The target is a universal stress protein from Anaerolineae.

Target sequence: MNTIMVQMSDTQWTMEAMHLASALARSSGGKVILLHLILANNPGLLGWGIPTPNAAERHHFHECAAVAEDYGVEFCVQPMQFVTLTDALAQAAESLNAAILFAHIPPSRFPIWRQYRLWSLKRQLHGCQLYTLDEHQPVSINALVEMSLAGKGHYGGG

Starting minibinder sequence: SEEEKLFESYEILEFIIAIEIVFDKIDDAAENSENYMEEIEEILEEAEEEYKESEFAKEIKELLKKLRKEVKKYDKEKIKELKN

Folding the sequences together gives this model.
Amino acid sequence: MNTIMVQMSDTQWTMEAMHLASALARSSGGKVILLHLILANNPGLLGWGIPTPNAAERHHFHECAAVAEDYGVEFCVQPMQFVTLTDALAQAAESLNAAILFAHIPPSRFPIWRQYRLWSLKRQLHGCQLYTLDEHQPVSINALVEMSLAGKGHYGGG
Amino acid sequence: SEEEKLFESYEILEFIIAIEIVFDKIDDAAENSENYMEEIEEILEEAEEEYKESEFAKEIKELLKKLRKEVKKYDKEKIKELKN
Repeated sequence: MNTIMVQMSDTQWTMEAMHLASALARSSGGKVILLHLILANNPGLLGWGIPTPNAAERHHFHECAAVAEDYGVEFCVQPMQFVTLTDALAQAAESLNAAILFAHIPPSRFPIWRQYRLWSLKRQLHGCQLYTLDEHQPVSINALVEMSLAGKGHYGGG
Repeated sequence: SEEEKLFESYEILEFIIAIEIVFDKIDDAAENSENYMEEIEEILEEAEEEYKESEFAKEIKELLKKLRKEVKKYDKEKIKELKN
């Protein structure tokens, strides 16, 4: 079963990613996991307890679940505490054996920071296809399905 | 490539956190300080000294060099905006 992960970010980006992820999951017989990342204030306190989602977060989960239901695919929300975004995304993708990750790496005042974050994330992902839905990455459902099927675990290193 | 994966340890996590802290300080200075150029240079100098003997010292040095170029470009653009 192919696991397709979607980082929960702003509503517009997340809903676009959810539609694409659900279409791919339907085509491949996979499932969609919405990754709800929660900032940890102190790295030494990671894992003490995940906060109960507030009303806005629950509404956002419901909207995402409704998209997955419309496509007829399995869906769940995976909460996770994080200290750095790219490390958390990479660890979640590895731990859940994700075939595809939709991640929102926001633009930075200094572009080198976004380049660093993308480099760091790509370096840590093995056998997982990364999509950021940038303006320079036009996406068709057929192209994504073909890329998902071609993503069998042969990766030739560095 | 297996040597490259040695950086998946807690040491690589500490490096990632350290770089994110430097980034956050620089971004805050750019957003909130009238003398942001002086503050940013101090932050960069402290980062170079703190990680001088790190196993990531070469990567840090190259990153900070590129960042200094971007900070100078940001400063020039901000000065042009104030003249308008």

The structures here are computed, so read every effect on binding as a prediction rather than a measurement.

Leu67→Tyr, in the binder's third helix, weakens the modelled interaction. Leucine nestles against the target's Phe110, Ile112 and Trp113, whereas the variant cannot be placed reliably on the target. This hydrophobic cluster may lack room for a larger ring with a polar tip.

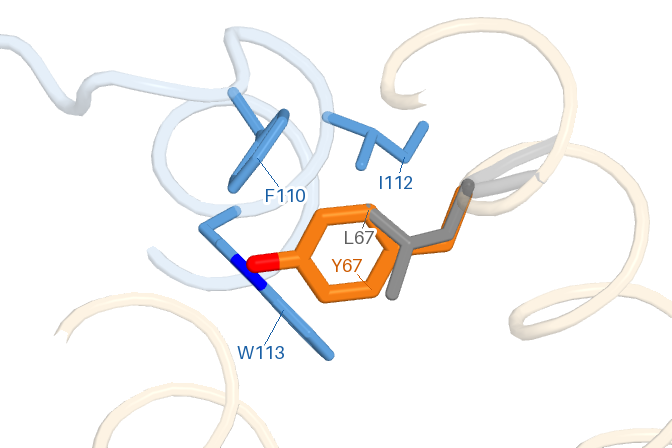
Leu67→Tyr overlaid on the earlier pose, with the old side chain gray, the new one orange, and target Phe110, Ile112 and Trp113 blue. Here and below, any dashes link polar atoms that lie close in one sampled model; the discussion ignores those that don't recur across predictions.

With Lys66→Ile next door, computed binding goes down. Lysine rests against target Ile112, so a hydrophobic replacement might seem suitable, but the variant's pose is too uncertain to explain the loss.

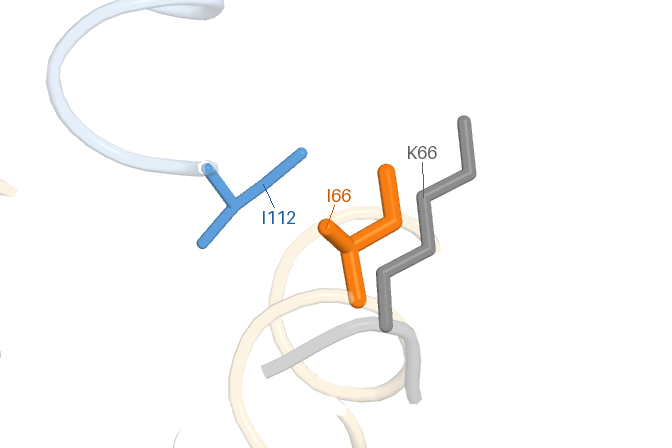
Lys66→Ile overlaid on the earlier pose beside target Ile112.

Glu20→Met/Leu63→Ala also lowers computed binding. In the parent sequence, first-helix Glu20 touches target Thr84 and forms a salt bridge with Arg117, while third-helix Leu63 meets target Ile112 and Tyr116. No dependable pose emerges, and either the missing charge or the reduced hydrophobic bulk could be responsible.

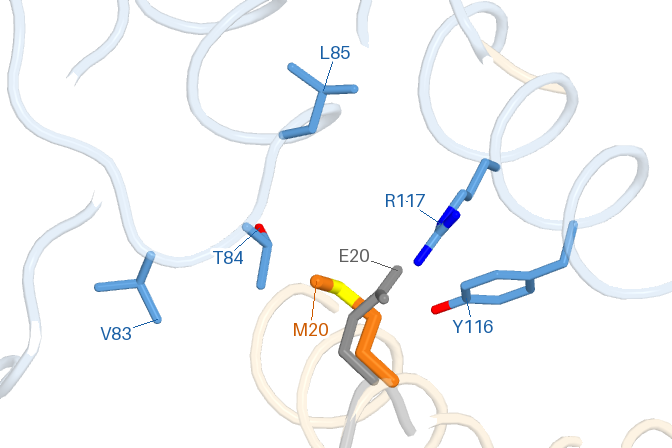
Glu20→Met overlaid on the earlier pose near target Thr84, Tyr116 and Arg117.

Lys5→Glu/Glu70→Asn makes the modelled interaction weaker. Lys5, in the first helix, has no lasting target contact, but third-helix Glu70 lies along target Phe110, Pro111 and Ile112 and hydrogen-bonds to the Ile112 backbone. Asparagine may be too short for that bond, though the paired swaps and an unsettled pose leave the cause open.

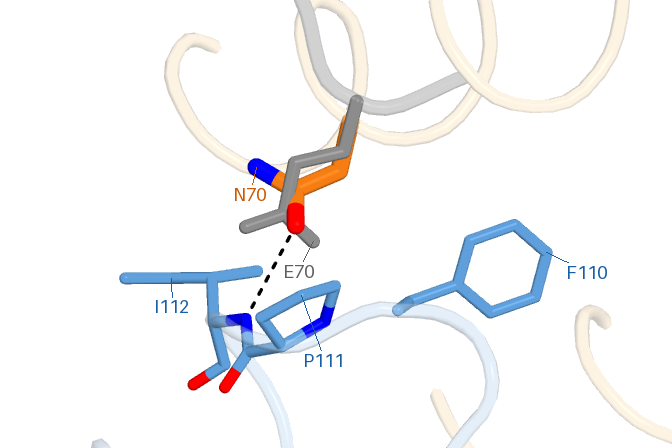
Glu70→Asn beside target Phe110, Pro111 and Ile112.

Ile16→Asn, in the first helix, makes the modelled interaction much stronger. Isoleucine only grazes target Tyr116, Ser120 and Gln124, whereas asparagine hydrogen-bonds to target Asp87, Tyr116 and Ser120. This polar patch appears to suit an amide, which can both donate and accept hydrogen bonds. The variant becomes the parent sequence.

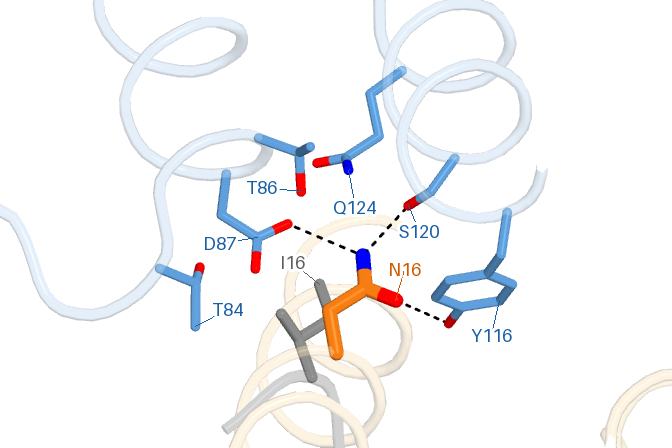
Ile16→Asn among target Asp87, Tyr116, Ser120 and Gln124.

Tyr74→Glu, in the third helix, leaves computed binding about the same. The ring's packing against target Arg109 and Phe110 gives way to a salt bridge with Arg109, while binder Asp27 and Glu31 lose their own bridges to it. The arginine seems merely to change partners, and the swap is not kept.

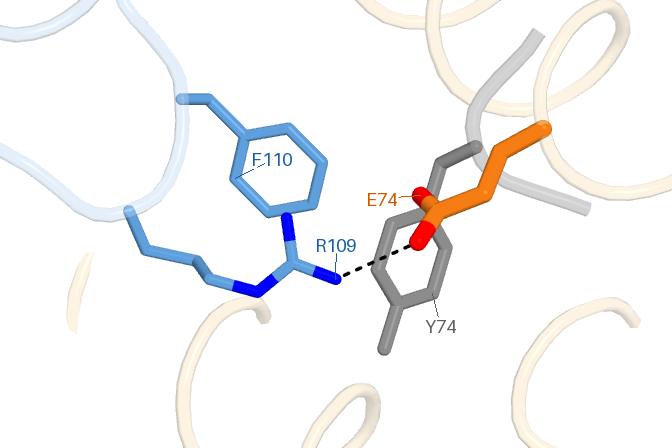
Tyr74→Glu near target Arg109 and Phe110, with the old binder overlaid on the new pose.

After Glu70→Ser, computed binding drops. Serine still touches target Ile112 but loses the backbone hydrogen bond and the contacts with Phe110 and Pro111. Together with the earlier asparagine variant, this suggests that glutamate's reach matters here.

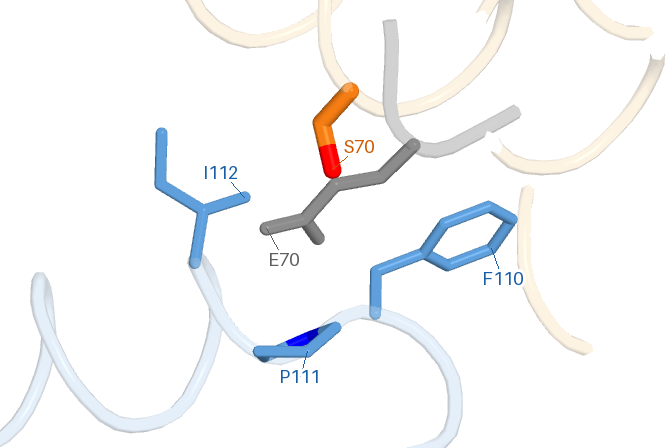
Glu70→Ser beside target Phe110, Pro111 and Ile112.

The first-helix pair Leu13→Glu/Phe23→Val weakens the modelled interaction. Glu13 gains a hydrogen bond to target Gln91 but puts a negative charge where leucine met target Asp87. Phe23 spans target Trp113, Tyr116 and Arg117, of which valine reaches only Trp113. Charge repulsion, lost packing or both could account for the decline.

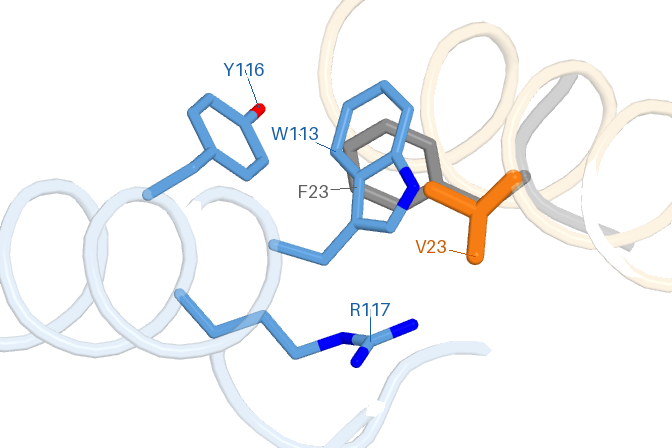
Phe23→Val near target Trp113, Tyr116 and Arg117.

With Glu59→Val, in the third helix, computed binding goes up. Both side chains touch target Trp119, but a small hydrophobic group is plausibly a better neighbour for the indole ring than a carboxylate that prefers water. Binder Asp27 also gains packing against target Arg109. Val59 joins Asn16 in the parent sequence.

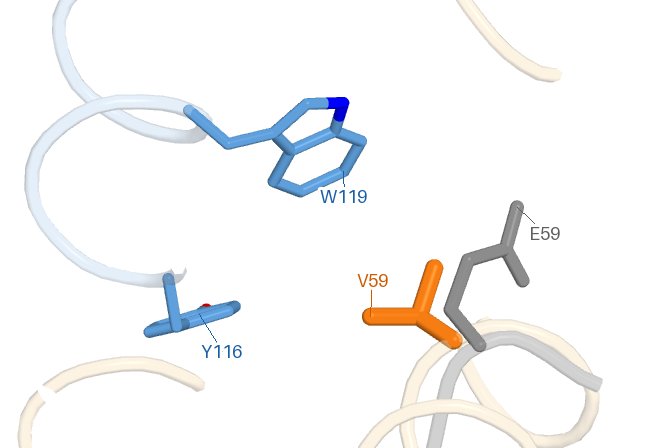
Glu59→Val beside target Tyr116 and Trp119.

Leu63→Phe, a helical turn further along, brings computed binding down. Leucine leans on target Tyr116 in the current pose, and phenylalanine reaches Ile112 as well, yet binder Asp27 loses its packing against target Trp113. The larger ring may disturb the surrounding fit despite touching more of the target.

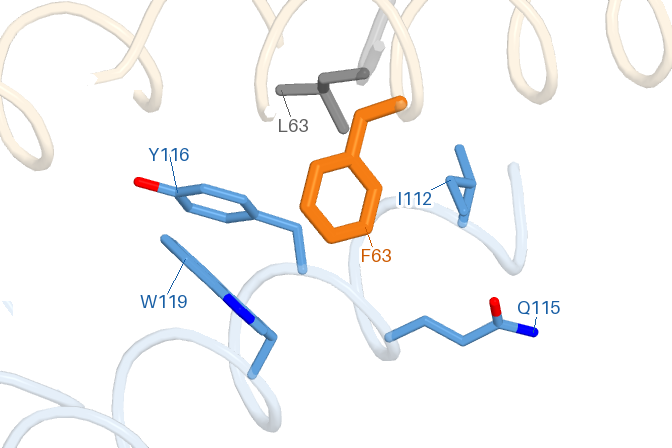
Leu63→Phe among target Ile112, Gln115, Tyr116 and Trp119.

Asp27→Met, in the first helix, leaves the modelled interaction far weaker. Aspartate forms a salt bridge with target Arg109 and touches Trp113. Methionine lies against target Arg109 and Phe110 without that bridge, and binder Ala30 loses contact with the arginine. From this variant alone, lost charge and added bulk are both plausible causes.

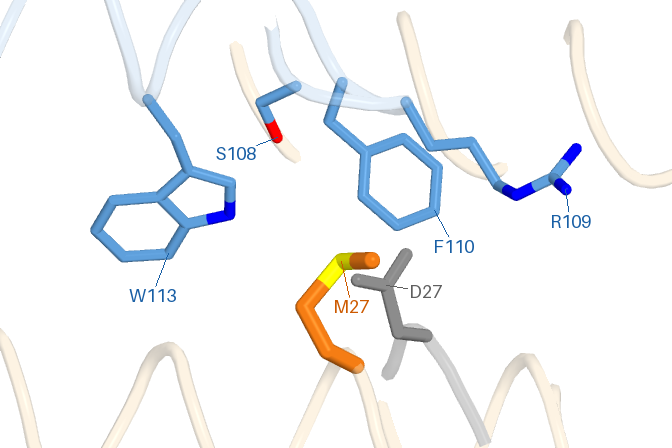
Asp27→Met near target Ser108, Arg109, Phe110 and Trp113.

For Glu53→Asp/Leu63→Phe, computed binding falls. Binder position 53, in a loop, has no persistent target contact with either acid. Phe63 extends leucine's contact with target Tyr116 to Ile112 and Trp119, so the contacts do not explain the loss, although it echoes the result for Leu63→Phe alone.

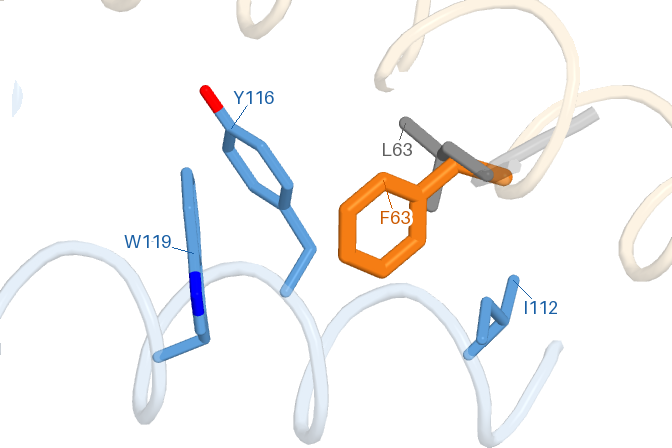
Leu63→Phe beside target Ile112, Tyr116 and Trp119.

Ile60→Ala/Leu63→Phe likewise weakens the modelled interaction. Neither side chain at third-helix position 60 steadily engages the target, and Phe63 again meets target Ile112 and Tyr116. Trimming a nearby side chain does not rescue the phenylalanine swap.

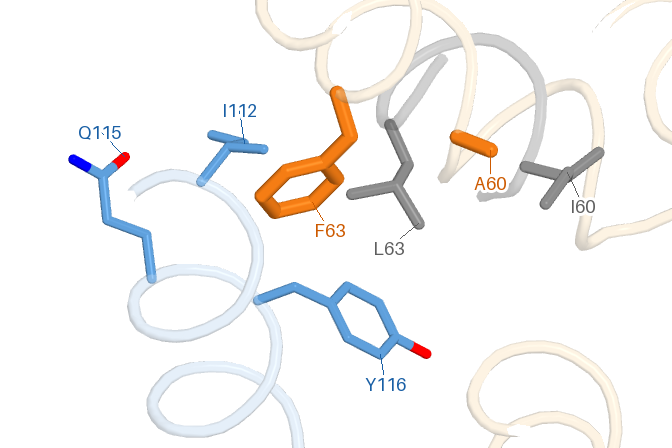
Ile60→Ala/Leu63→Phe near target Ile112, Gln115 and Tyr116.

With Asp27→Tyr, computed binding goes down sharply. A bulky, neutral ring replaces the small acid that sits against target Arg109 and Trp113, and the binder no longer has a well-defined placement. As with methionine, size or charge could be at fault.

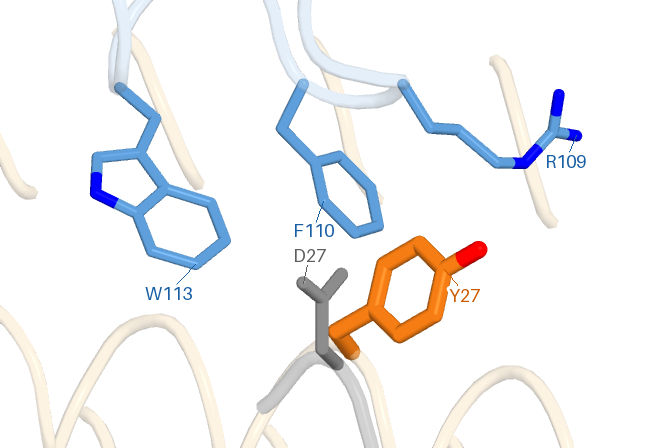
Asp27→Tyr overlaid on the earlier pose near target Arg109, Phe110 and Trp113.

Asp27→Ser leaves the modelled interaction essentially unchanged. Serine gives up the salt bridge and only brushes target Arg109 and Trp113, while binder Glu31 gains packing against the arginine. The bridge therefore looks dispensable, which points to bulk as the likelier problem with methionine and tyrosine. The parent sequence keeps Asp27.

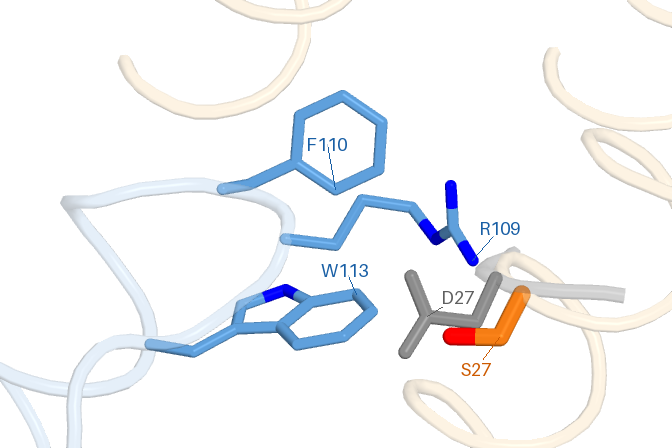
Asp27→Ser beside target Arg109, Phe110 and Trp113.

Phe23→Tyr/Phe56→Pro strengthens the modelled interaction. Where Phe23 lies against target Trp113, Tyr116 and Arg117, tyrosine meets Phe110 and Trp113 and, with its added hydroxyl, hydrogen-bonds to the target backbone at Arg109 and Phe110. In the binder's loop, Pro56 settles against target Trp119, whereas Phe56 has no stable target partner.

The surrounding contacts shift too: binder Ile19 and Glu20 now touch target Trp113, while binder Asn16 loses its hydrogen bonds to target Tyr116 and Ser120. Neither swap is tested alone, so neither can claim the gain, and both enter the parent sequence.

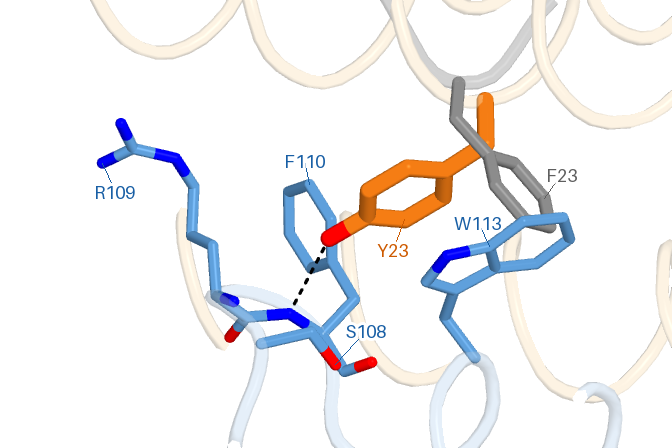
Phe23→Tyr near target Arg109, Phe110 and Trp113, with the old binder overlaid on the new pose.

Glu3→Leu/Ala30→Val, both in the first helix, sends computed binding steeply down. Position 3 makes no regular target contact before or after. Valine keeps alanine's contacts with target Arg109 and Phe110, but binder Tyr23 loses its bond to the Phe110 backbone, and binder Glu20 and Asp27 lose some packing. The branched side chain may wedge the surfaces apart, though an effect of Leu3 cannot be excluded. Neither swap is kept.

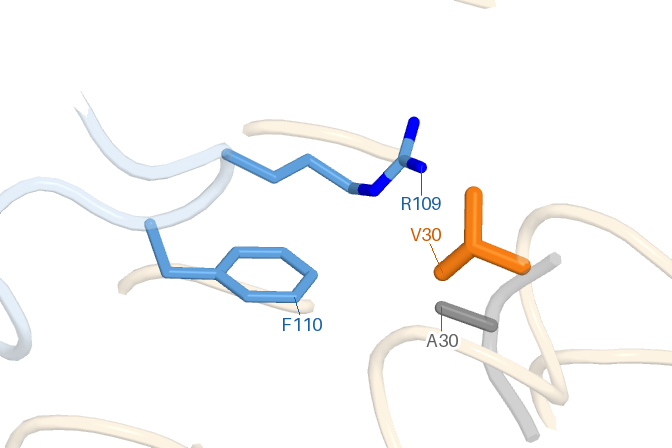
Ala30→Val beside target Arg109 and Phe110.

The best design overall carries Ile16→Asn/Phe23→Tyr/Phe56→Pro/Glu59→Val. Its computed binding is far stronger than that of the starting minibinder, and its interface is predicted with confidence.

Final sequence: SEEEKLFESYEILEFNIAIEIVYDKIDDAAENSENYMEEIEEILEEAEEEYKESEPAKVIKELLKKLRKEVKKYDKEKIKELKN

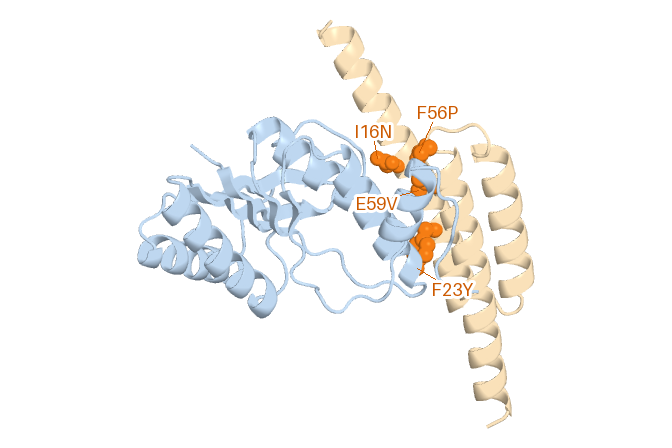
The whole final complex, with the target pale blue, the binder pale orange and the side chains that differ from the start as orange spheres.

Against this target, the predictions favor a binder that covers the hydrophobic surface formed by Phe110, Ile112, Trp113, Tyr116 and Trp119. Aliphatic side chains at binder positions 19, 26, 63, 67 and 71 supply much of that cover. Target Trp119 appears to prefer compact nonpolar neighbours, as in binder Val59 and possibly Pro56.

The favored polar groups have specific partners. Binder Asn16, the source of the largest predicted gain, offers an amide to target Asp87, and binder Glu70 has the length to reach the target backbone at Ile112. Binder Tyr23 combines aromatic packing with backbone hydrogen bonds, though its benefit is seen only alongside Pro56. Acids face the target's arginines, with binder Glu20 opposite Arg117 and binder Asp27 and Glu31 opposite Arg109. Serine is tolerated at position 27, however, and a further acid at 74 brings no computed gain.

The predictions argue against shortening binder Glu70, replacing Lys66 with isoleucine, or adding bulk where the fit already seems close. They favor keeping position 27 small, probably position 30 too, and retaining leucine over the aromatic rings tried at 63 and 67.